# Swaps in a minibinder against a transglutaminase-like domain

The target is a transglutaminase-like domain-containing protein from the Terrabacteria group.

Target sequence: MTIKDIKTPDDILNFMKENIRYGWLDINDEEHIGNLENIRRLYRTASIEETLEHKLGTCIEQVNLMHYFLDMLGIPNKMFCTRVYEKDDFNDLDAEEHMHCFVLYYQDTKEGKVHQIEHPDWERVDIYHFTSEKEAIEKINAIYEKKADGVARPVTEYPTVIPNQTFKEFNAYINSFDNSKQK

Starting minibinder: MSEEMRRLLEEIVEYRAQLKPLHAELDELERQLKAVEGKDSPEAKRLEAEIEELGEFVRGVQRQALPVIDEYKELKAASGGAGDDEEQARILRR

The two are predicted to dock like this:
């Protein structure tokens, strides 16, 4: 299927499954496919154009691309990032926390009112349905905690992905929206 | 390094010592589960239940540790001290 064939959230999921591989672009514009070696040091965020051109993204780029398609369809949606202290992070107090991103879209259907398109790079790839944003966030965080053998913080909503950010810069960007200090 | 930072770091060391054998036990259970044929077998289901129970306990300890780690990191950032890194390494080395 092509971009012109995208008419529904299910089409978005199918487009992602057919066209986008898990991987990343580095600070020297080189592709890394299916290999996370040195990612924290060499990674940079990719633009929508680069993601489509290379057919390649981590959860950050894949979530951003799905957000882009949801916007194209006029479907309200939000991007969220959770910071996860994974098992290994408890051994390195100076390491940046791991981040997992997801997108929720908002549509009243008989399956629910809030929906997640899970990105295609793991076995849970599907659309999941929830009755509320709170329920979705709680359940998604619990899933990430179990996967990581770790603890997920309250999620942070963010508006966009800025291209060419390093891992450290993206983490700092997400932290600038951190709602953990709200009243 | 301030006395409060040192106290927090000592507490973090205690949490790491507690978590290490628990993570090793989880890793072993997950290895055993991967070796079992058939995801619906009674053995697989028993291992999954053990992993879930131990995992929830481990996460409980991690949740207790995380605010201590956060407070330590906040104080360290506010102090701006490269001497804090050297002292941190010494205490973690134990």
């Amino acid at each position: 299927m092509t971009i012109k064939d995208i008419k529904t959230p299910d089409d978005i999921l199918n487009f992602m499954k057919e066209n986008i591989r898990y991987g990343w672009l580095d600070i020297n514009d080189e592709e890394h496919i299916g290999n996370l070696e040195n990612i924290r040091r060499l990674y940079r965020t990719a633009s929508i154009e680069e993601t489509l051109e290379h057919k390649l993204g981590t959860c950050i780029e894949q979530v951003n691309l799905m957000h882009y398609f949801l916007d194209m369809l006029g479907i309200p949606n939000k991007m969220f990032c959770t910071r996860v202290y994974e098992k290994d992070d408890f051994n390195d107090l100076d390491a940046e926390e791991h981040m997992h991103c997801f997108v929720l879209y908002y549509q009243d259907t008989k399956e629910g009112k809030v929906h997640q398109i899970e990105h295609p790079d793991w076995e849970r790839v599907d659309i999941y349905h929830f009755t509320s944003e709170k329920e979705a966030i709680e359940k998604i965080n619990a899933i990430y905690e179990k996967k990581a053998d770790g603890v997920a913080r309250p999620v942070t909503e963010y508006p966009t992905v800025i291209p060419n950010q390093t891992f450290k810069e993206f983490n700092a960007y997400i932290n600038s929206f951190d709602n953990s200090k709200q009243k | 390094m301030s006395e409060e930072m040192r106290r927090l770091l000592e507490e973090i060391v205690e949490y790491r010592a507690q978590l290490k054998p628990l993570h090793a036990e989880l890793d072993e259970l997950e290895r055993q589960l991967k070796a079992v044929e058939g995801k619906d077998s009674p053995e697989a289901k028993r291992l999954e239940a053990e992993i879930e129970e131990l995992g929830e306990f481990v996460r409980g300890v991690q949740r207790q540790a995380l605010p201590v780690i956060d407070e330590y990191k906040e104080l360290k950032a506010a102090s701006g001290g490269a001497g804090d890194d050297e002292e941190q390494a010494r205490i973690l080395r134990r």

Every structure here, and every gain, loss or tie, is a computed estimate rather than a measurement.

## Trial 1: Arg16Leu

What happens when leucine replaces Arg16 in the binder's first helix?

Result: Predicted affinity is about the same, so the starting design remains the current lead. Arginine only grazes the target's Phe90 and Asn91, whereas leucine rests against Phe90. This nonpolar contact brings no clear gain.

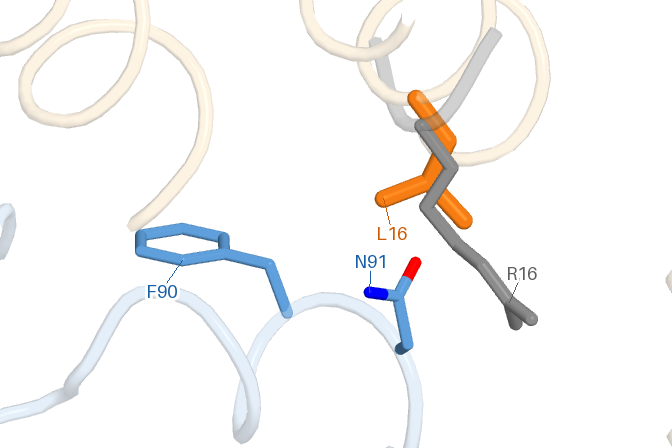
Arg16Leu beside the target's Phe90 and Asn91, with the old side chain gray, the new one orange and target residues blue. Here and below, any dashes link polar atoms that lie close in one sampled model; the text follows the consensus of the predictions, so the two can differ.

## Trial 2: Leu19Ile

Does the branching of the side chain matter at binder position 19, also in helix 1?

Result: The model finds little difference, and the swap is not kept. Both residues lie against the target's Phe90, suggesting that the ring accepts either shape of hydrocarbon.

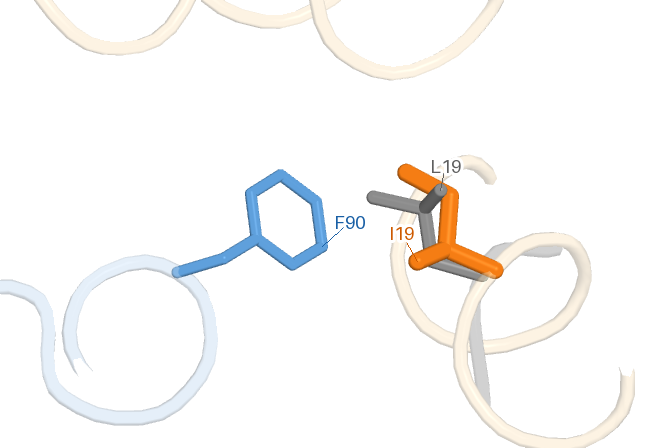
Leu19Ile with the target's Phe90.

## Trial 3: Arg16Trp/Arg63Gln/Leu66Phe

How does the binder fare with one swap in helix 1 and two in helix 2?

Result: It is far less likely to bind, by the model, and is discarded. In the current lead, Arg63 forms a salt bridge with the target's Glu145, and Leu66 touches its Tyr85 and Arg153. Glutamine cannot supply that charge, and the two new rings need room. However, the variant cannot be placed reliably on the target, so its contacts and the responsible swap are unknown.

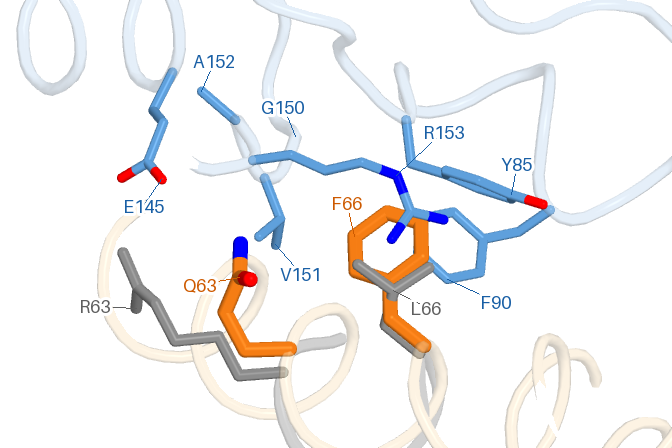
Leu66Phe and Arg63Gln, laid onto the earlier design's pose, near the target's Tyr85, Glu145, Val151 and Arg153.

## Trial 4: Arg16Phe

What does phenylalanine alone do at binder position 16?

Result: Predicted affinity increases, and this variant becomes the current lead. The ring lies against the target's Phe90, Asn91 and Leu93, plausibly covering more of this largely nonpolar patch than leucine does. Elsewhere, the binder's His23, Leu26 and Leu66 gain contacts with the target's Phe90, Asp149 and Val151, respectively.

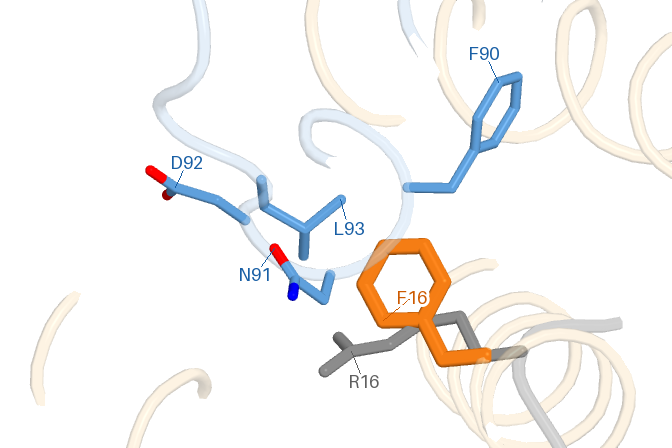
Arg16Phe among the target's Phe90, Asn91, Asp92 and Leu93.

## Trial 5: Gln62Arg

What follows from a positive charge at position 62 in the binder's second helix?

Result: The design is predicted to bind far worse, so Gln62 stays. Glutamine touches the target's Phe90 and Val151 and hydrogen-bonds to the backbone of Asp149. Arginine keeps all this, adds a salt bridge to Asp149 and reaches the target's Lys87. Meanwhile, the binder's Phe16, His23 and Leu26 each lose a contact, so the longer side chain may disturb the surrounding fit.

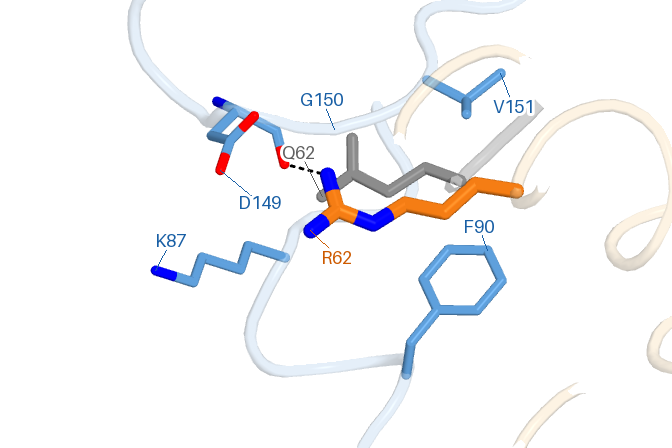
Gln62Arg with the target's Lys87, Phe90, Asp149 and Val151.

## Trial 6: Glu30Arg/Glu52Asp

What comes of reversing a charge in helix 1 while shortening an acid in helix 2?

Result: The binder is more likely to bind, by the model, and both swaps enter the current lead. Glu30 sits near the like charge of the target's Asp149; arginine forms a salt bridge there and hydrogen-bonds to the backbone of the target's Lys146. Asp52 largely gives up the Lys146 contact, where Glu52 has a salt bridge. Turning repulsion into attraction probably explains the gain, though neither swap is tested alone.

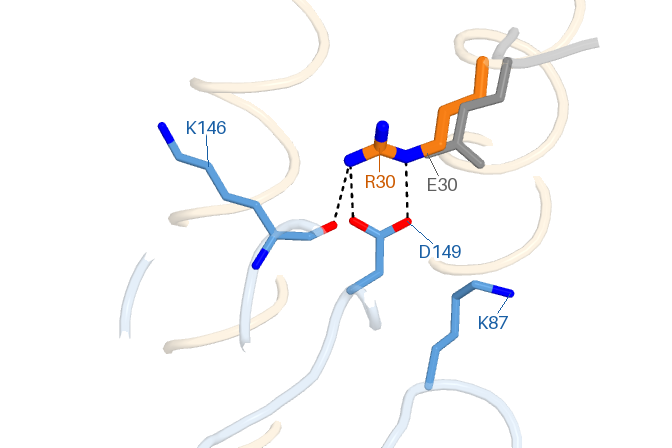
Glu30Arg near the target's Lys87, Lys146 and Asp149.

## Trial 7: Leu19Met/Tyr72Gln

How do methionine in helix 1 and glutamine in helix 2 perform together?

Result: Predicted affinity holds roughly level, and neither is adopted. Met19 preserves the contact with the target's Phe90, while Gln72 scarcely reaches the target's Leu93, which tyrosine rests on. The binder's Lys73 shifts its backbone hydrogen bond from Leu93 to the target's Ala95. This rearrangement appears tolerable.

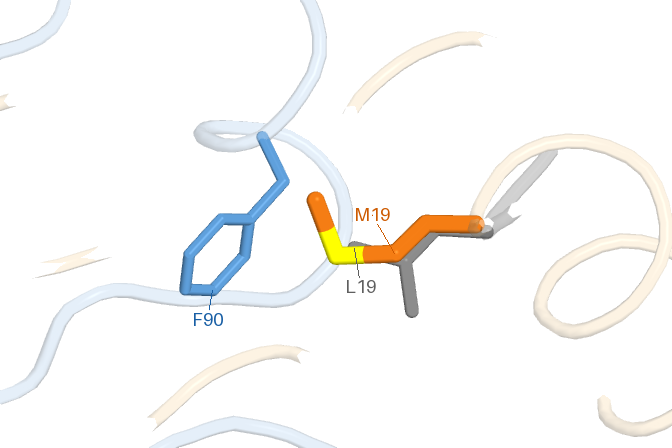
Leu19Met against the target's Phe90.

## Trial 8: His23Tyr/Glu53Lys

What is the effect of a larger ring in helix 1 and a charge reversal in helix 2?

Result: Predicted affinity decreases, leaving the current lead in place. His23 touches the target's Lys87 and Phe90, but tyrosine retains only Lys87, and the binder's Leu26 loses the target's Asp149. Position 53 has no lasting target contact with either residue. That points toward Tyr23, without excluding an indirect effect of Lys53.

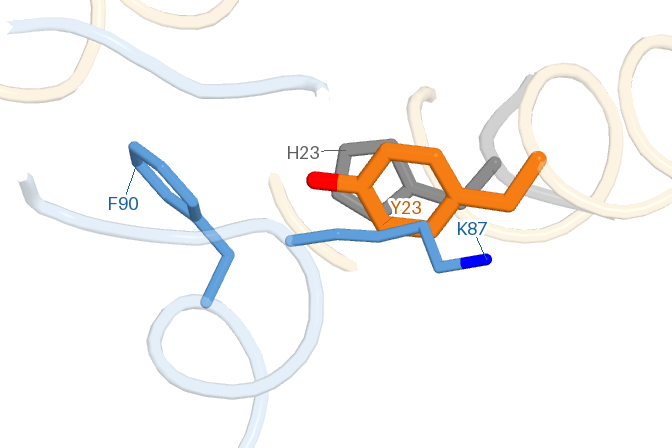
His23Tyr beside the target's Lys87 and Phe90.

## Trial 9: Leu26Lys

How does lysine compare with leucine at position 26 of the binder's first helix?

Result: The variant is predicted to bind worse and is dropped. Lysine turns a packing contact with the target's Asp149 into a salt bridge, but the binder's Arg30 now sits near the target's positive Lys87, and His23 loses the target's Phe90. With Arg30 already paired to Asp149, another cation may crowd the site.

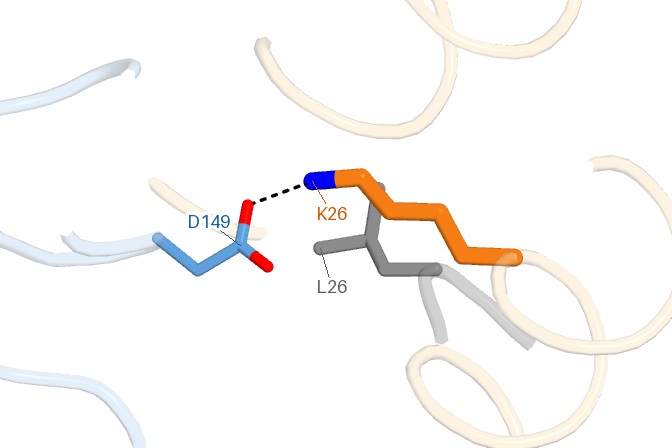
Leu26Lys next to the target's Asp149.

## Trial 10: Leu19Ala

What if binder position 19 carries only a methyl group?

Result: Predicted affinity decreases sharply, so leucine is retained. Alanine still touches the target's Phe90, but the binder's Ile69 no longer does, and the binder's Asp27 and Arg30 approach like charges on the target. Since isoleucine and methionine are tolerated, nonpolar bulk here probably supports the surrounding packing.

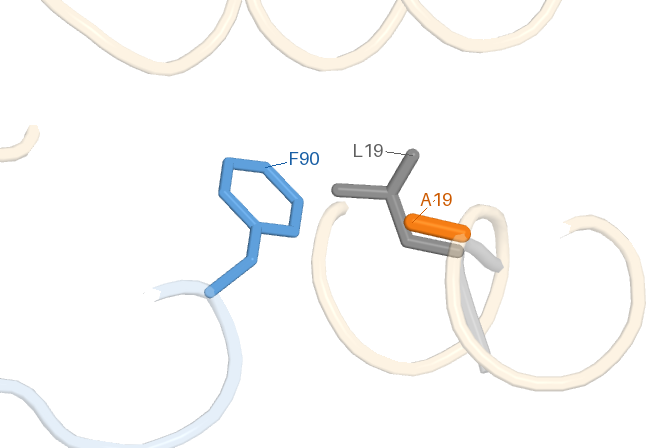
Leu19Ala with the target's Phe90.

## Trial 11: His23Trp/Gln62Met

How do tryptophan in helix 1 and methionine in helix 2 affect the design?

Result: By the model it is less likely to bind, and both are rejected. Trp23 keeps histidine's contacts with the target's Lys87 and Phe90. Met62 touches the target's Glu86, Phe90 and Gly150 but cannot make glutamine's hydrogen bond to the Asp149 backbone. The binder's Phe16 and Ile69 also lose the target's Leu93. Either swap could be responsible.

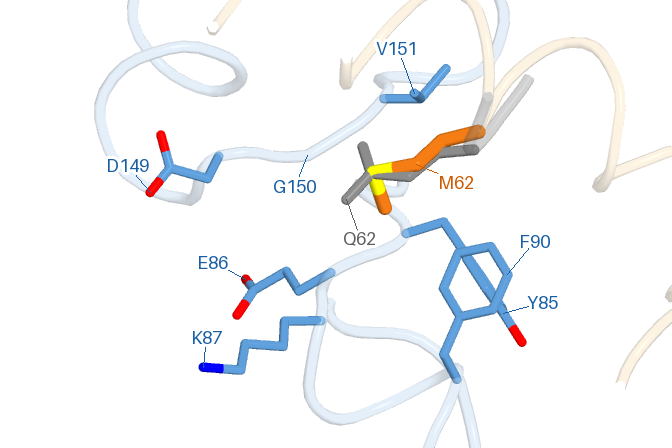
Gln62Met among the target's Glu86, Phe90, Asp149, Gly150 and Val151.

## Trial 12: Phe16Arg/Val58Ile/Ala65Asp

What happens when arginine returns to position 16 alongside two swaps in helix 2?

Result: The design is predicted to bind better, and all three pass into the current lead. Arg16 trades the ring's broad packing for hydrogen bonds to the backbone of the target's Phe90 and Asn91, which the starting design lacks. Asp65 rests on Phe90, which alanine hardly reaches, while position 58 still has no stable target contact. The binder's Leu66 gains Phe90 as Leu19 and His23 lose it. Arginine may work better in these altered surroundings, but credit belongs to the set.

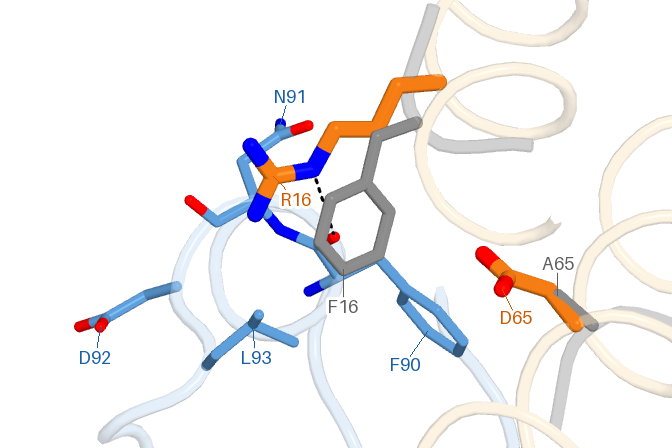
Phe16Arg and Ala65Asp around the target's Phe90, Asn91, Asp92 and Leu93.

## Trial 13: Tyr72Ile/Lys73Tyr

How does the binder respond to two neighbouring swaps in helix 2?

Result: It becomes much less likely to bind, by the model, and the pair is abandoned. Ile72 keeps little of tyrosine's contact with the target's Leu93. Lys73 hydrogen-bonds to the target's Tyr85 and the backbone of Leu93 and Ala95; of these bonds, Tyr73 keeps only the one to Leu93. Because Gln72 is tolerated in trial 7, losing lysine's flexible, multi-donor tip is the likelier cause.

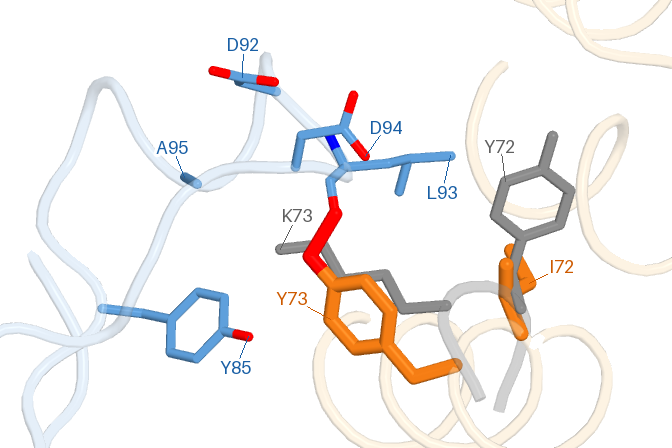
Lys73Tyr and Tyr72Ile near the target's Tyr85, Leu93 and Ala95.

## Trial 14: Arg63Trp

What does an indole ring do at position 63 of the binder's second helix?

Result: Predicted affinity decreases, and arginine stays. Tryptophan hydrogen-bonds to the backbone of the target's Ala152 and lies against its Arg153 and Pro154. It gives up the salt bridge to the target's Glu145 and the contact with Val151, which the new interactions apparently cannot replace.

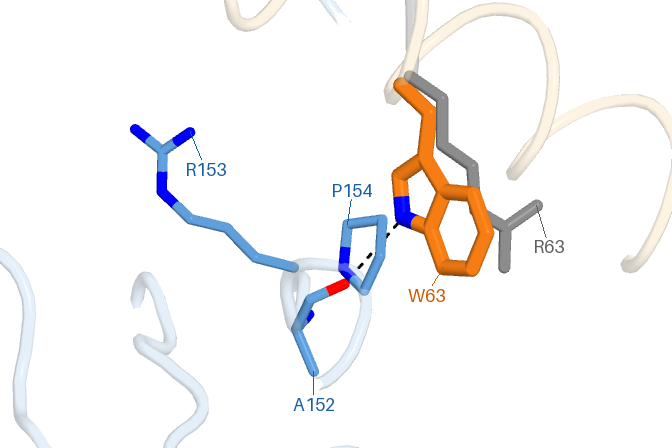
Arg63Trp, with the old binder laid onto the new pose, beside the target's Ala152, Arg153 and Pro154.

## Trial 15: Leu9Trp/Leu66Val

What comes of enlarging a leucine in helix 1 and shrinking one in helix 2?

Result: This pair is predicted to bind worse and is not carried forward. Trp9 rests on the target's Leu93, which leucine only brushes. Val66 keeps the target's Tyr85 and Phe90 but exchanges Arg153 for Val151. Valine's shorter reach and lower helix preference could contribute, though the contacts do not single out either swap.

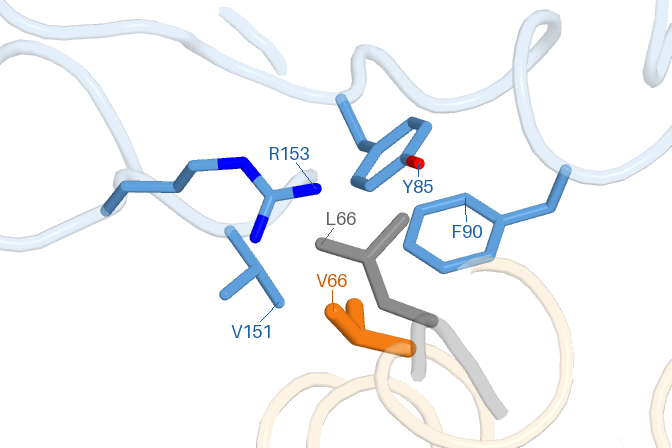
Leu66Val among the target's Tyr85, Phe90, Val151 and Arg153.

## Trial 16: Ile69Tyr/Asp70Gln/Lys73Arg

How do three closely spaced swaps in helix 2 play out?

Result: The model predicts far worse binding, and the current lead stands. Tyr69 keeps the target's Tyr85 but touches Leu93 in place of Phe90. Gln70 reduces the salt bridge with the target's Arg153 to simple packing. Arg73 retains the backbone hydrogen bonds but loses the bond to Tyr85 and the packing on Leu93. These losses may add up; their shares are unknown.

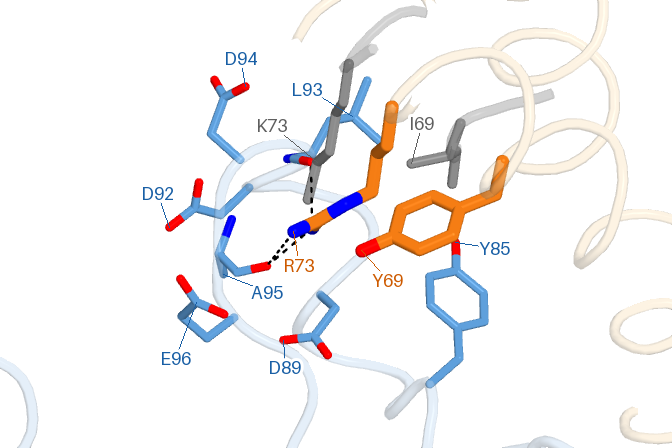
Lys73Arg and Ile69Tyr near the target's Tyr85, Leu93 and Ala95.

## Trial 17: Asp52Arg/Gln88Met

What follows from a charge reversal in helix 2 and methionine in helix 3?

Result: Predicted affinity is essentially unchanged, and neither swap is kept. Asp52 only skims the target's Lys146, and arginine finds no lasting partner. Met88 touches the target's Leu93 just as glutamine does. Both positions seem permissive.

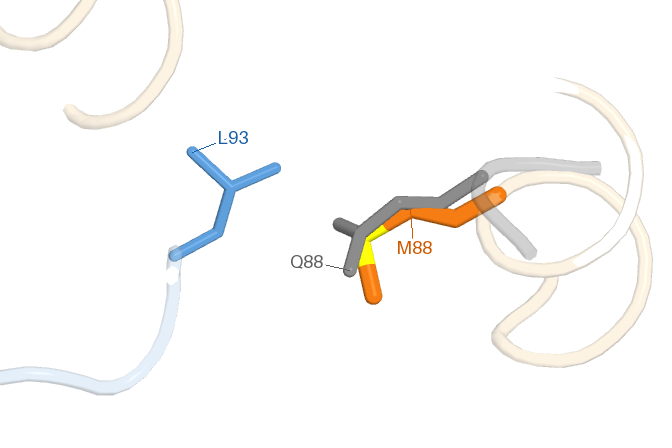
Gln88Met against the target's Leu93.

## The final design

The best design comes from trial 12 and is predicted to bind far better than the start, with a confidently modelled interface. It carries Glu30Arg/Glu52Asp/Val58Ile/Ala65Asp, with position 16 back at arginine.

Final sequence: MSEEMRRLLEEIVEYRAQLKPLHAELDELRRQLKAVEGKDSPEAKRLEAEIDELGEFIRGVQRQDLPVIDEYKELKAASGGAGDDEEQARILRR

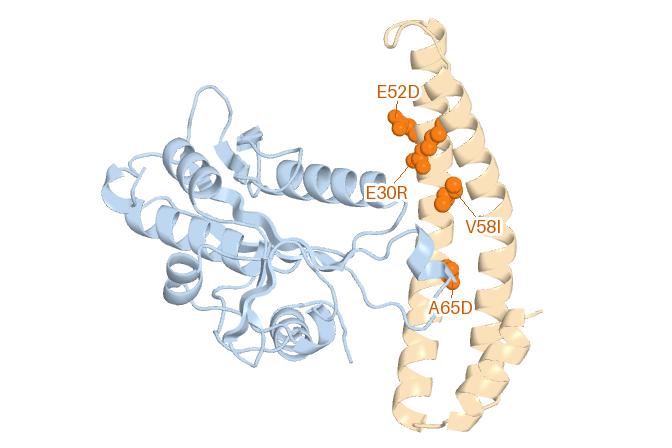
The final complex, with the target pale blue, the binder pale orange and side chains that differ from the start as orange spheres.

## What this target wants from a binder

The predictions favor close packing around the target's Tyr85, Phe90 and Leu93. Binder residues Gln62, Asp65, Leu66 and Ile69 surround Phe90, while Ile12, Tyr72, Lys73, Gln88 and Leu92 cover Leu93. Position 19 appears to need a sizeable nonpolar side chain. Position 16 can contribute through phenylalanine packing or, in the final setting, arginine hydrogen bonds.

Around this core, the model favors matched charges: binder Asp27 with target Lys87, Arg30 with Asp149, Arg63 with Glu145, and Asp70 with Arg153. It also favors binder donors that meet the target's backbone, notably Gln62 and Lys73.

The predictions argue against alanine at 19, tryptophan at 63, and extra cations at 26 or 62, even when these form salt bridges. Larger rings at 23 and replacements at 66, 69, 70 or 73 also fare poorly, though only combinations test them. A new contact is best judged together with the neighbouring contacts it displaces.